Nanobody recognition of a mixed polar and nonpolar surface

A site that places oily side chains beside charged groups and exposed backbone poses a double problem: a binder must cover the nonpolar surface while compensating the polar groups for the water it displaces. The carbohydrate kinase PfkB domain-containing protein of Meloidogyne incognita presents such a site, built mostly from loops, and the binder here is a 113-residue nanobody. All structures and outcomes are computed, not measured.

Target sequence: MNFEQHMYGRPKVVCIGSAIVDIEVLSTEETKESKKGEISYFPAEIKQRAGGVARNHAEALARLGIDVDLISAFGIDLNGDPDIGATFLFKKWEGLENLDFSHSLFTKECSTATSVSIESKKGLQQGFINVEVLLNKIDY

Starting nanobody: QVQLVESGGGLVQPGRSLRLSCAASGYIINVFRTAWYRQAPGKQRELVASINILGETNYADSVKGRFTISRDNGKNTVYLQMNSLKPEDTAVYYCNVKEGNYWGQGTQVTVSS

Modelled complex:
Amino acid sequence: MNFEQHMYGRPKVVCIGSAIVDIEVLSTEETKESKKGEISYFPAEIKQRAGGVARNHAEALARLGIDVDLISAFGIDLNGDPDIGATFLFKKWEGLENLDFSHSLFTKECSTATSVSIESKKGLQQGFINVEVLLNKIDY
Amino acid sequence: QVQLVESGGGLVQPGRSLRLSCAASGYIINVFRTAWYRQAPGKQRELVASINILGETNYADSVKGRFTISRDNGKNTVYLQMNSLKPEDTAVYYCNVKEGNYWGQGTQVTVSS
């Protein structure tokens, strides 16, 4: 039996939810509170990773050859271009034709979702997260 | 591989219209700033029109009111509708995507009696 891709269409998966820039700070020393009016600097590895449950699933499926729509939310700068967080995430998908994120929300009102985790040799100390773009902007 | 392919150029008489298309593969261009440039013989390449992700457009003064940039989000394609064509519009028209600085090979537009 002959299969013609255009005659039958390919299955399409829709992933709805989070796309986040994860910033990991791994300090090689224990941090201390600074004196009032002073900044203390500690050596650390600082890594930026693409994250978010929906984004992770969408990318994984797309790299397996499945046609995927990602419906998430991304920040836009004042010029109408993707913000720095969105630019970082989109760069990961360069050349990935079967991942379509163009139906996501693009907004100047909030920045692309970002998390910051701070860890020392004793383990995770603190996490900071801004997901405003996801909570108030995606219409399910 | 990101590729941009322009089409729709040709020879037309003054006052007529043409519609250029820029079809992309390997990249979703409708989420990035996309532009049409043109280059006439012996001149520098110049911006004609651009459109950003929000659909906001900009035009060169020489084409304002005559040319319209648009896109079809479902076809990964950007268009340039060129109305009221003049001999000075004669040029090779190029499609550009700002992110990654990708260019097509161009399509010739010739406006002549």

Numbering runs sequentially along each chain and follows no antibody scheme. In the starting model, the nanobody's CDR1 loop lies against target residues including F90, E94 and F101, CDR2 meets I76, G80 and K108, and CDR3 adds polar contacts. Each design is made from, and compared with, the best so far, called the reference.

1. With G26K+R33W, predicted binding suffers. In the reference, binder G26 hydrogen-bonds through its backbone to target G95 and E97, while binder R33 bonds to the backbone of target N79 and forms a salt bridge with D81. Tryptophan cannot supply that charge, a plausible cost, but the variant has no reliable pose in which to check. The starting nanobody remains the reference.

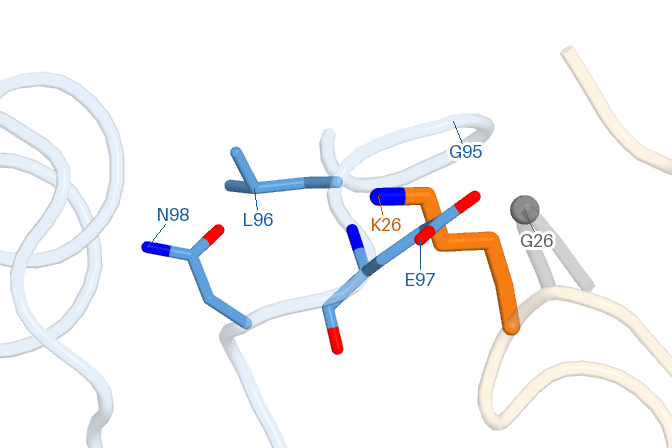
G26K laid onto the earlier pose near target G95 and E97, with the old side chain gray, the new one orange and target residues blue. Only one of the repeated predictions is pictured each time, with dashes for its possible hydrogen bonds; the discussion ignores those that don't recur across predictions.

2. The predicted effect of Y27N+R33H on binding is strongly detrimental. Binder Y27 rests against target E94 in the reference, and asparagine offers much less surface. Histidine, shorter than arginine and mostly neutral, is probably a poor partner for target D81. The new contacts cannot be assigned with confidence.

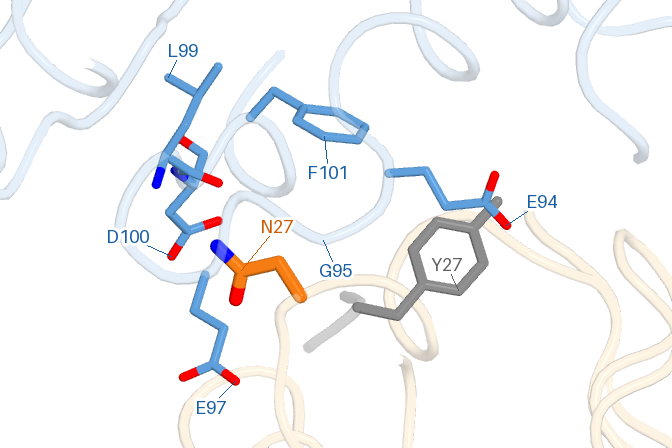
Y27N laid onto the earlier pose, beside target E94, L99 and D100.

3. Applied to the reference, G26Y+R33H is predicted to disfavor binding. The bonds from binder G26 to target G95 and E97 are at risk along with the arginine's, and no dependable pose emerges. Design 2 shares R33H and fares worse, which suggests that Y27N is harder to tolerate than G26Y in this setting.

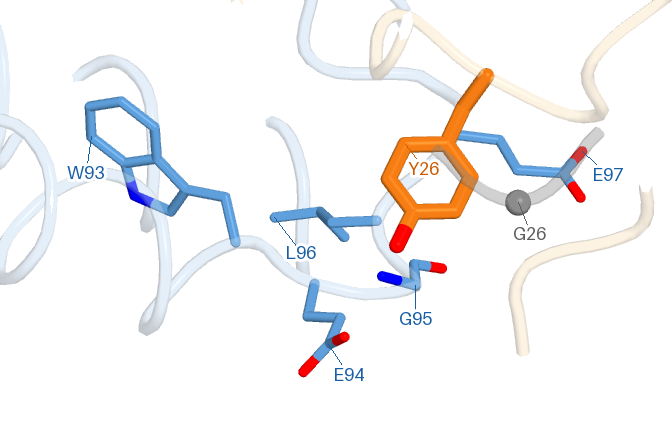
G26Y laid onto the earlier pose, near target W93, G95 and E97.

4. What Y27H+R33Y does is sharply reduce predicted binding. A smaller ring replaces the tyrosine against target E94, and an uncharged ring replaces the arginine at target N79 and D81. Either loss could matter, and the variant's placement is uncertain. None of the swaps so far is kept.

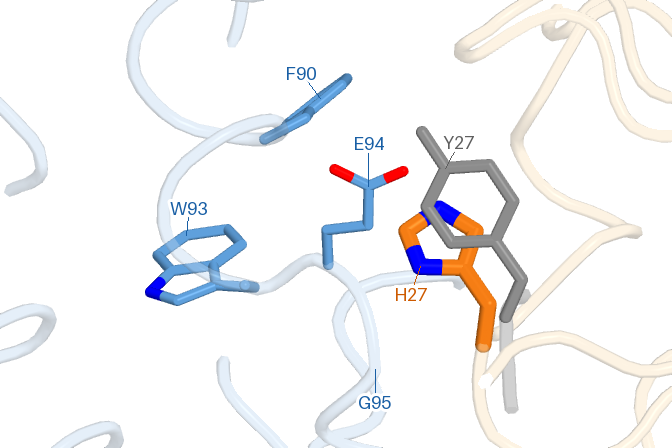
Y27H with target F90, W93, E94 and G95.

5. With G26S+N30S, predicted binding improves. Binder S26 gives up the glycine's bonds to target G95 and E97, while position 30 only grazes target S102 before and after. The pose shifts: binder Y27 leaves target E94, settles against L99 and D100, and hydrogen-bonds to the L99 backbone. Binder I28 loses target D100, and binder K98 loses its salt bridge to target D81. The benefit therefore seems indirect, perhaps through a better seat for the tyrosine. Both serines enter the new reference.

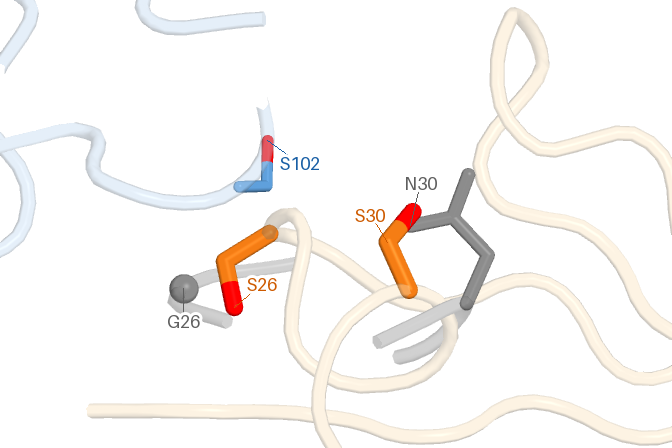
G26S+N30S near target S102, with the earlier binder laid onto the variant's pose.

6. The computed effect of S26G+I53L on binding is roughly neutral. Binder G26 regains its bonds to target G95 and E97, and binder Y27 returns from target L99 and D100 to E94, suggesting that position 26 steers the pose. Binder I53 touches target I76, D81, P82 and F106 and bonds to the G80 backbone, whereas leucine keeps only F106. New packing of binder V31 on target F90, and of binder R33 on target D81, may offset this. The reference stays.

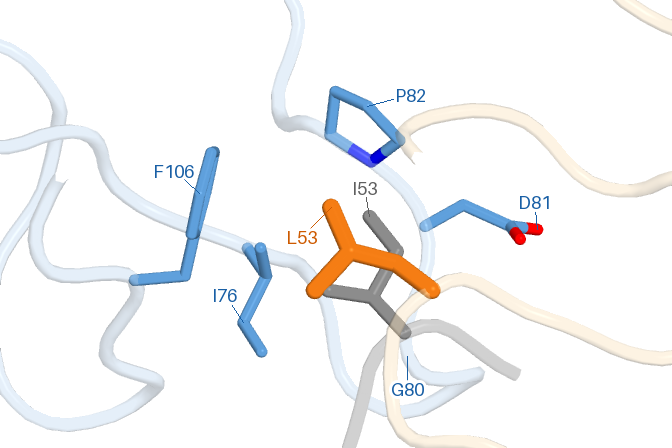
I53L among target I76, G80, P82 and F106.

7. Applied to the reference, L54D+E99L strongly disfavors modelled binding. Binder L54 lies against target K108, while binder E99 has no consistent partner. Aspartate might in principle pair with the lysine, but it sacrifices nonpolar surface and is costly to strip of water. Without a trustworthy pose, the two swaps' roles remain unclear.

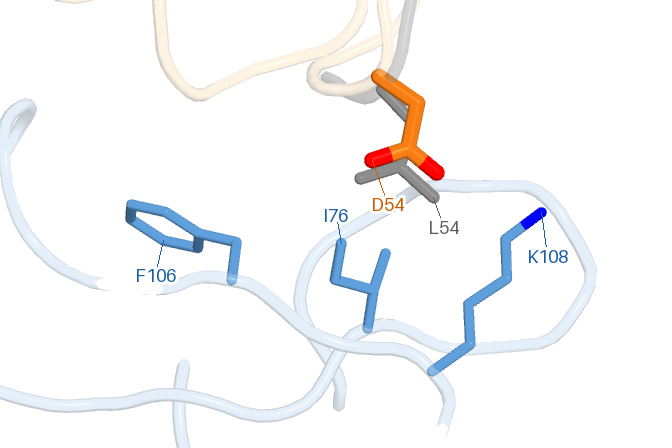
L54D beside target I76, F106 and K108.

8. What V31L+N52E does is greatly reduce expected binding. Binder V31 fits against target F101, S102 and F106, and binder N52 lies on target G80 while bonding to the N79 backbone. Both replacements are longer and may crowd these contacts, and glutamate brings negative charge toward the loop bearing target D81. The model settles on no clear arrangement.

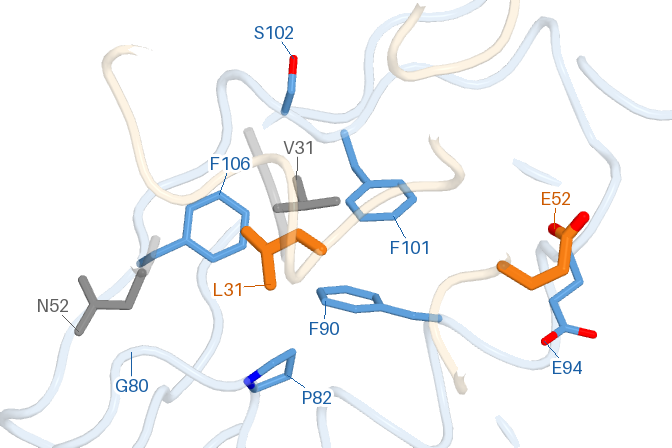
V31L+N52E with target G80, F101, S102 and F106.

9. With Y27F+L54F, predicted binding suffers badly. In the reference, binder Y27 lies along target L99, D100, F101 and S102 and bonds to the L99 backbone. Phenylalanine lacks the hydroxyl that presumably makes this bond, while a rigid ring at binder position 54 may fit poorly against target K108. The variant cannot be placed reliably, and neither cause is isolated.

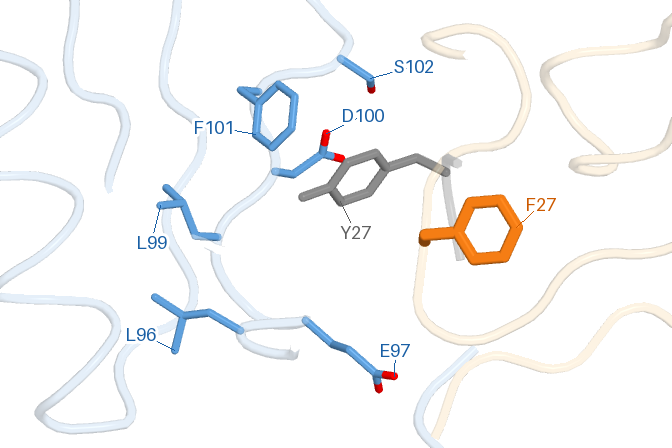
Y27F laid onto the earlier pose, along target L99, D100, F101 and S102.

10. The modelled effect of R33K+E56S on binding is severely detrimental. Lysine retains the charge facing target D81, but lacks the broad guanidinium group that probably lets arginine engage the N79 backbone as well. Serine cannot reproduce the salt bridge from binder E56 to target K108. With both ion pairs altered and the pose unresolved, lysine alone cannot be judged.

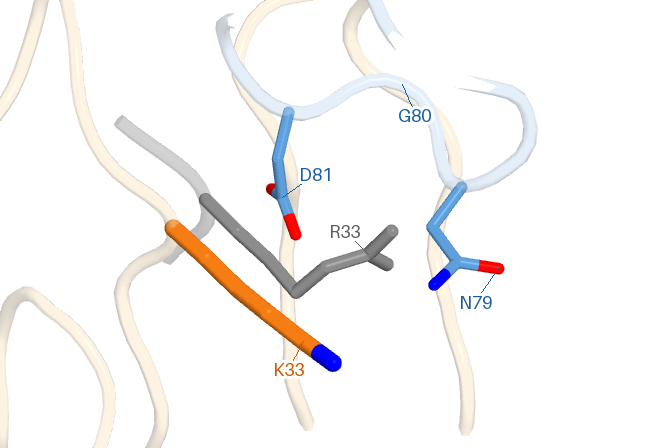
R33K beside target N79, G80 and D81.

11. Applied to the reference, R33Y+L54E heavily disfavors predicted binding. The binder loses the positive charge paired with target D81 and trades the leucine against target K108 for a carboxylate. No convincing pose results, so any attraction between glutamate and that lysine appears insufficient to compensate.

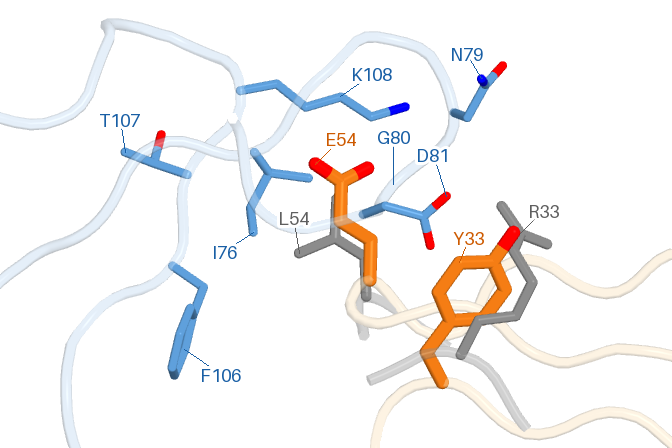
R33Y+L54E laid onto the earlier pose, with target I76, N79, D81 and K108.

12. What F32I+I53F does is cut computed binding steeply. Binder F32 covers target P82 and F90, and binder I53 sits among target I76, D81, P82 and F106. Exchanging the two preserves overall hydrophobicity, so shape is the likely issue, with perhaps a gap at one position and crowding at the other. The new geometry is too uncertain to confirm this.

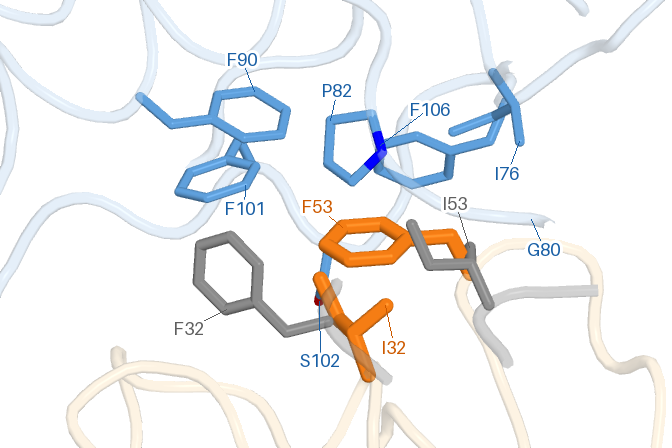
F32I+I53F among target I76, P82, F90 and F106.

13. With Y27N+R33D, expected binding suffers greatly. Asparagine is unlikely to span the target stretch from L99 to S102 as tyrosine does, and aspartate puts a like charge where arginine pairs with target D81. Lost packing and repulsion are both reasonable explanations, although no firm pose is available.

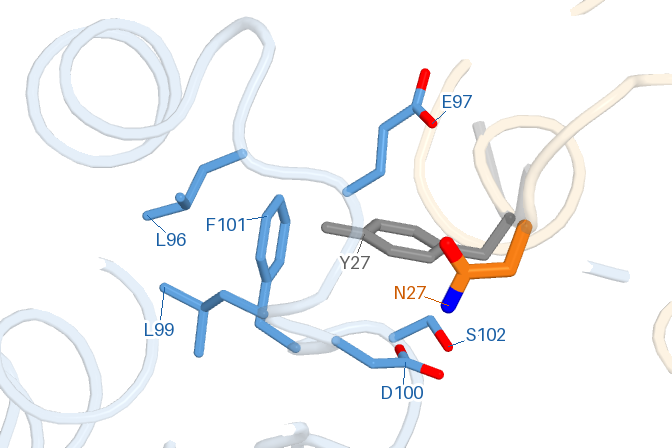
Y27N laid onto the earlier pose, near target L99, F101 and S102.

14. The predicted effect of V31F+L54F on binding is highly unfavorable. Large rings replace the valine against target F101, S102 and F106 and the leucine against target K108, leaving the pose undetermined. As in design 8, enlarging binder position 31 accompanies a large loss, but L54F also appears in design 9, so either could be responsible. Design 5 is still the reference.

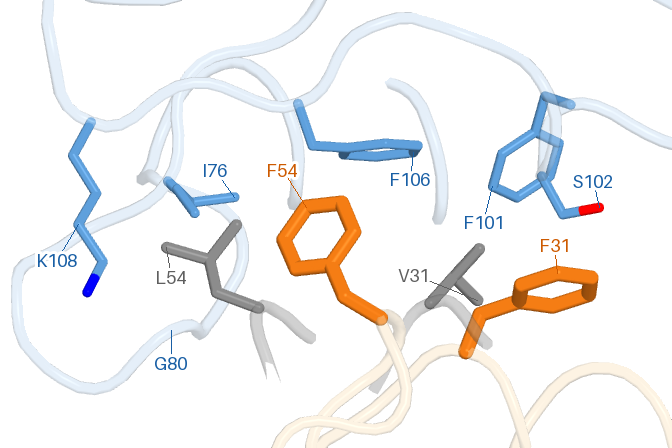
V31F+L54F with target I76, F101, F106 and K108.

15. Applied to the reference, I53V+E99N is predicted to favor binding. Binder V53 keeps target I76, P82 and F106, but loses the contact with D81 and the backbone bond to G80. Binder N52 also loses its bond to target N79. Binder N99 hydrogen-bonds to target D81, where glutamate had no lasting contact. Replacing an acid with a neutral donor near D81 may outweigh the losses, though the valine could also contribute. Both swaps pass into the reference.

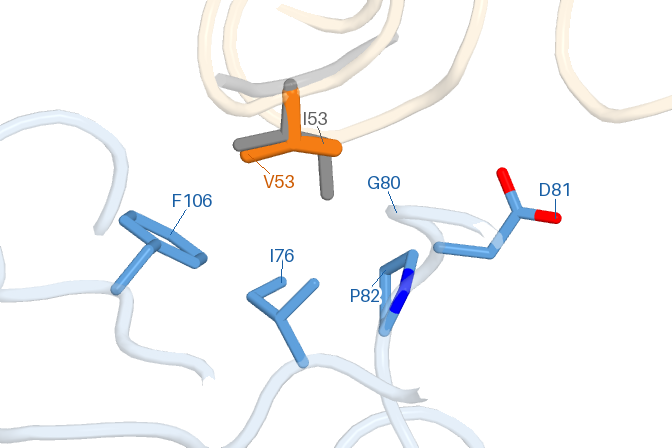
I53V among target I76, G80, D81, P82 and F106.

16. What F32Y+L54P does is boost predicted binding. Binder Y32 covers target P82 and F90 just as phenylalanine does. Binder L54, which in the reference now touches target I76, F106 and K108, gives way to a proline against I76 and G80. Binder N52 recovers its bond to the target N79 backbone, while binder N99 loses its bond to target D81. Proline may hold CDR2 in a suitable shape, but its share of the gain is unknown. This design becomes the reference.

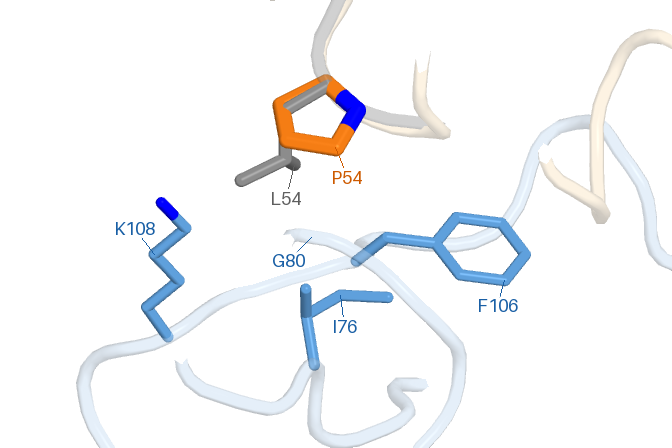
L54P beside target I76, G80, F106 and K108.

17. With Y32F+P54E, modelled binding suffers severely. The ring over target P82 and F90 reverts to phenylalanine, and glutamate replaces the proline against target I76 and G80, with no credible pose. Because the variant differs from design 15 only at binder position 54, glutamate is the likely cause, perhaps by bringing charge onto a nonpolar surface. The reference is unchanged.

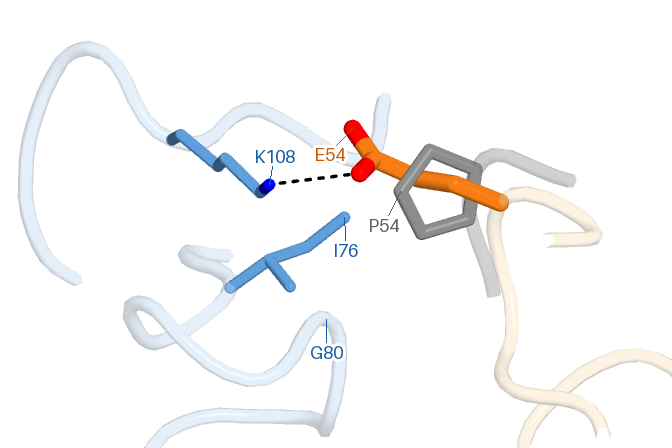
P54E near target I76, G80 and K108.

The best overall is design 16, which carries G26S+N30S+F32Y+I53V+L54P+E99N. Its predicted binding is far better than that of the starting nanobody, and its interface is modelled with moderate confidence.

Final sequence: QVQLVESGGGLVQPGRSLRLSCAASSYIISVYRTAWYRQAPGKQRELVASINVPGETNYADSVKGRFTISRDNGKNTVYLQMNSLKPEDTAVYYCNVKNGNYWGQGTQVTVSS

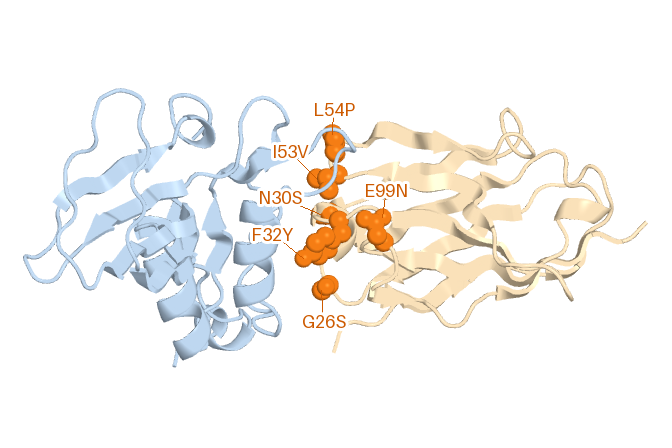
The whole final complex, with the target pale blue, the binder pale orange and the side chains that differ from the start as orange spheres.

The predictions favor a binder that grips this site mainly through CDR1 and CDR2. In CDR1, they favor tyrosine at position 27, lying along target L99 to S102 and bonding to its backbone, a compact valine at 31 against target F101 and F106, and an aromatic ring at 32 over target P82 and F90. Serines at binder positions 26 and 30 accompany this arrangement while making little contact themselves. In CDR2, a modest aliphatic side chain suits position 53, and proline or leucine suits 54, with V53 and P54 together covering target I76 in the best design.

Around this packing, the favored polar contacts join binder R33 to target D81, binder R33 and N52 to the target N79 backbone, and binder E56 to target K108. The final model also links binder K98 to target E94 and the backbone of binder Q1 to target E97. The predictions argue against replacing binder R33 or Y27, putting acids at 52 or 54, enlarging 31, or placing phenylalanine at 53 or 54. Because the swaps come in pairs, these cautions are firmest where losses recur with different partners, as they do for R33, Y27 and acids at 54.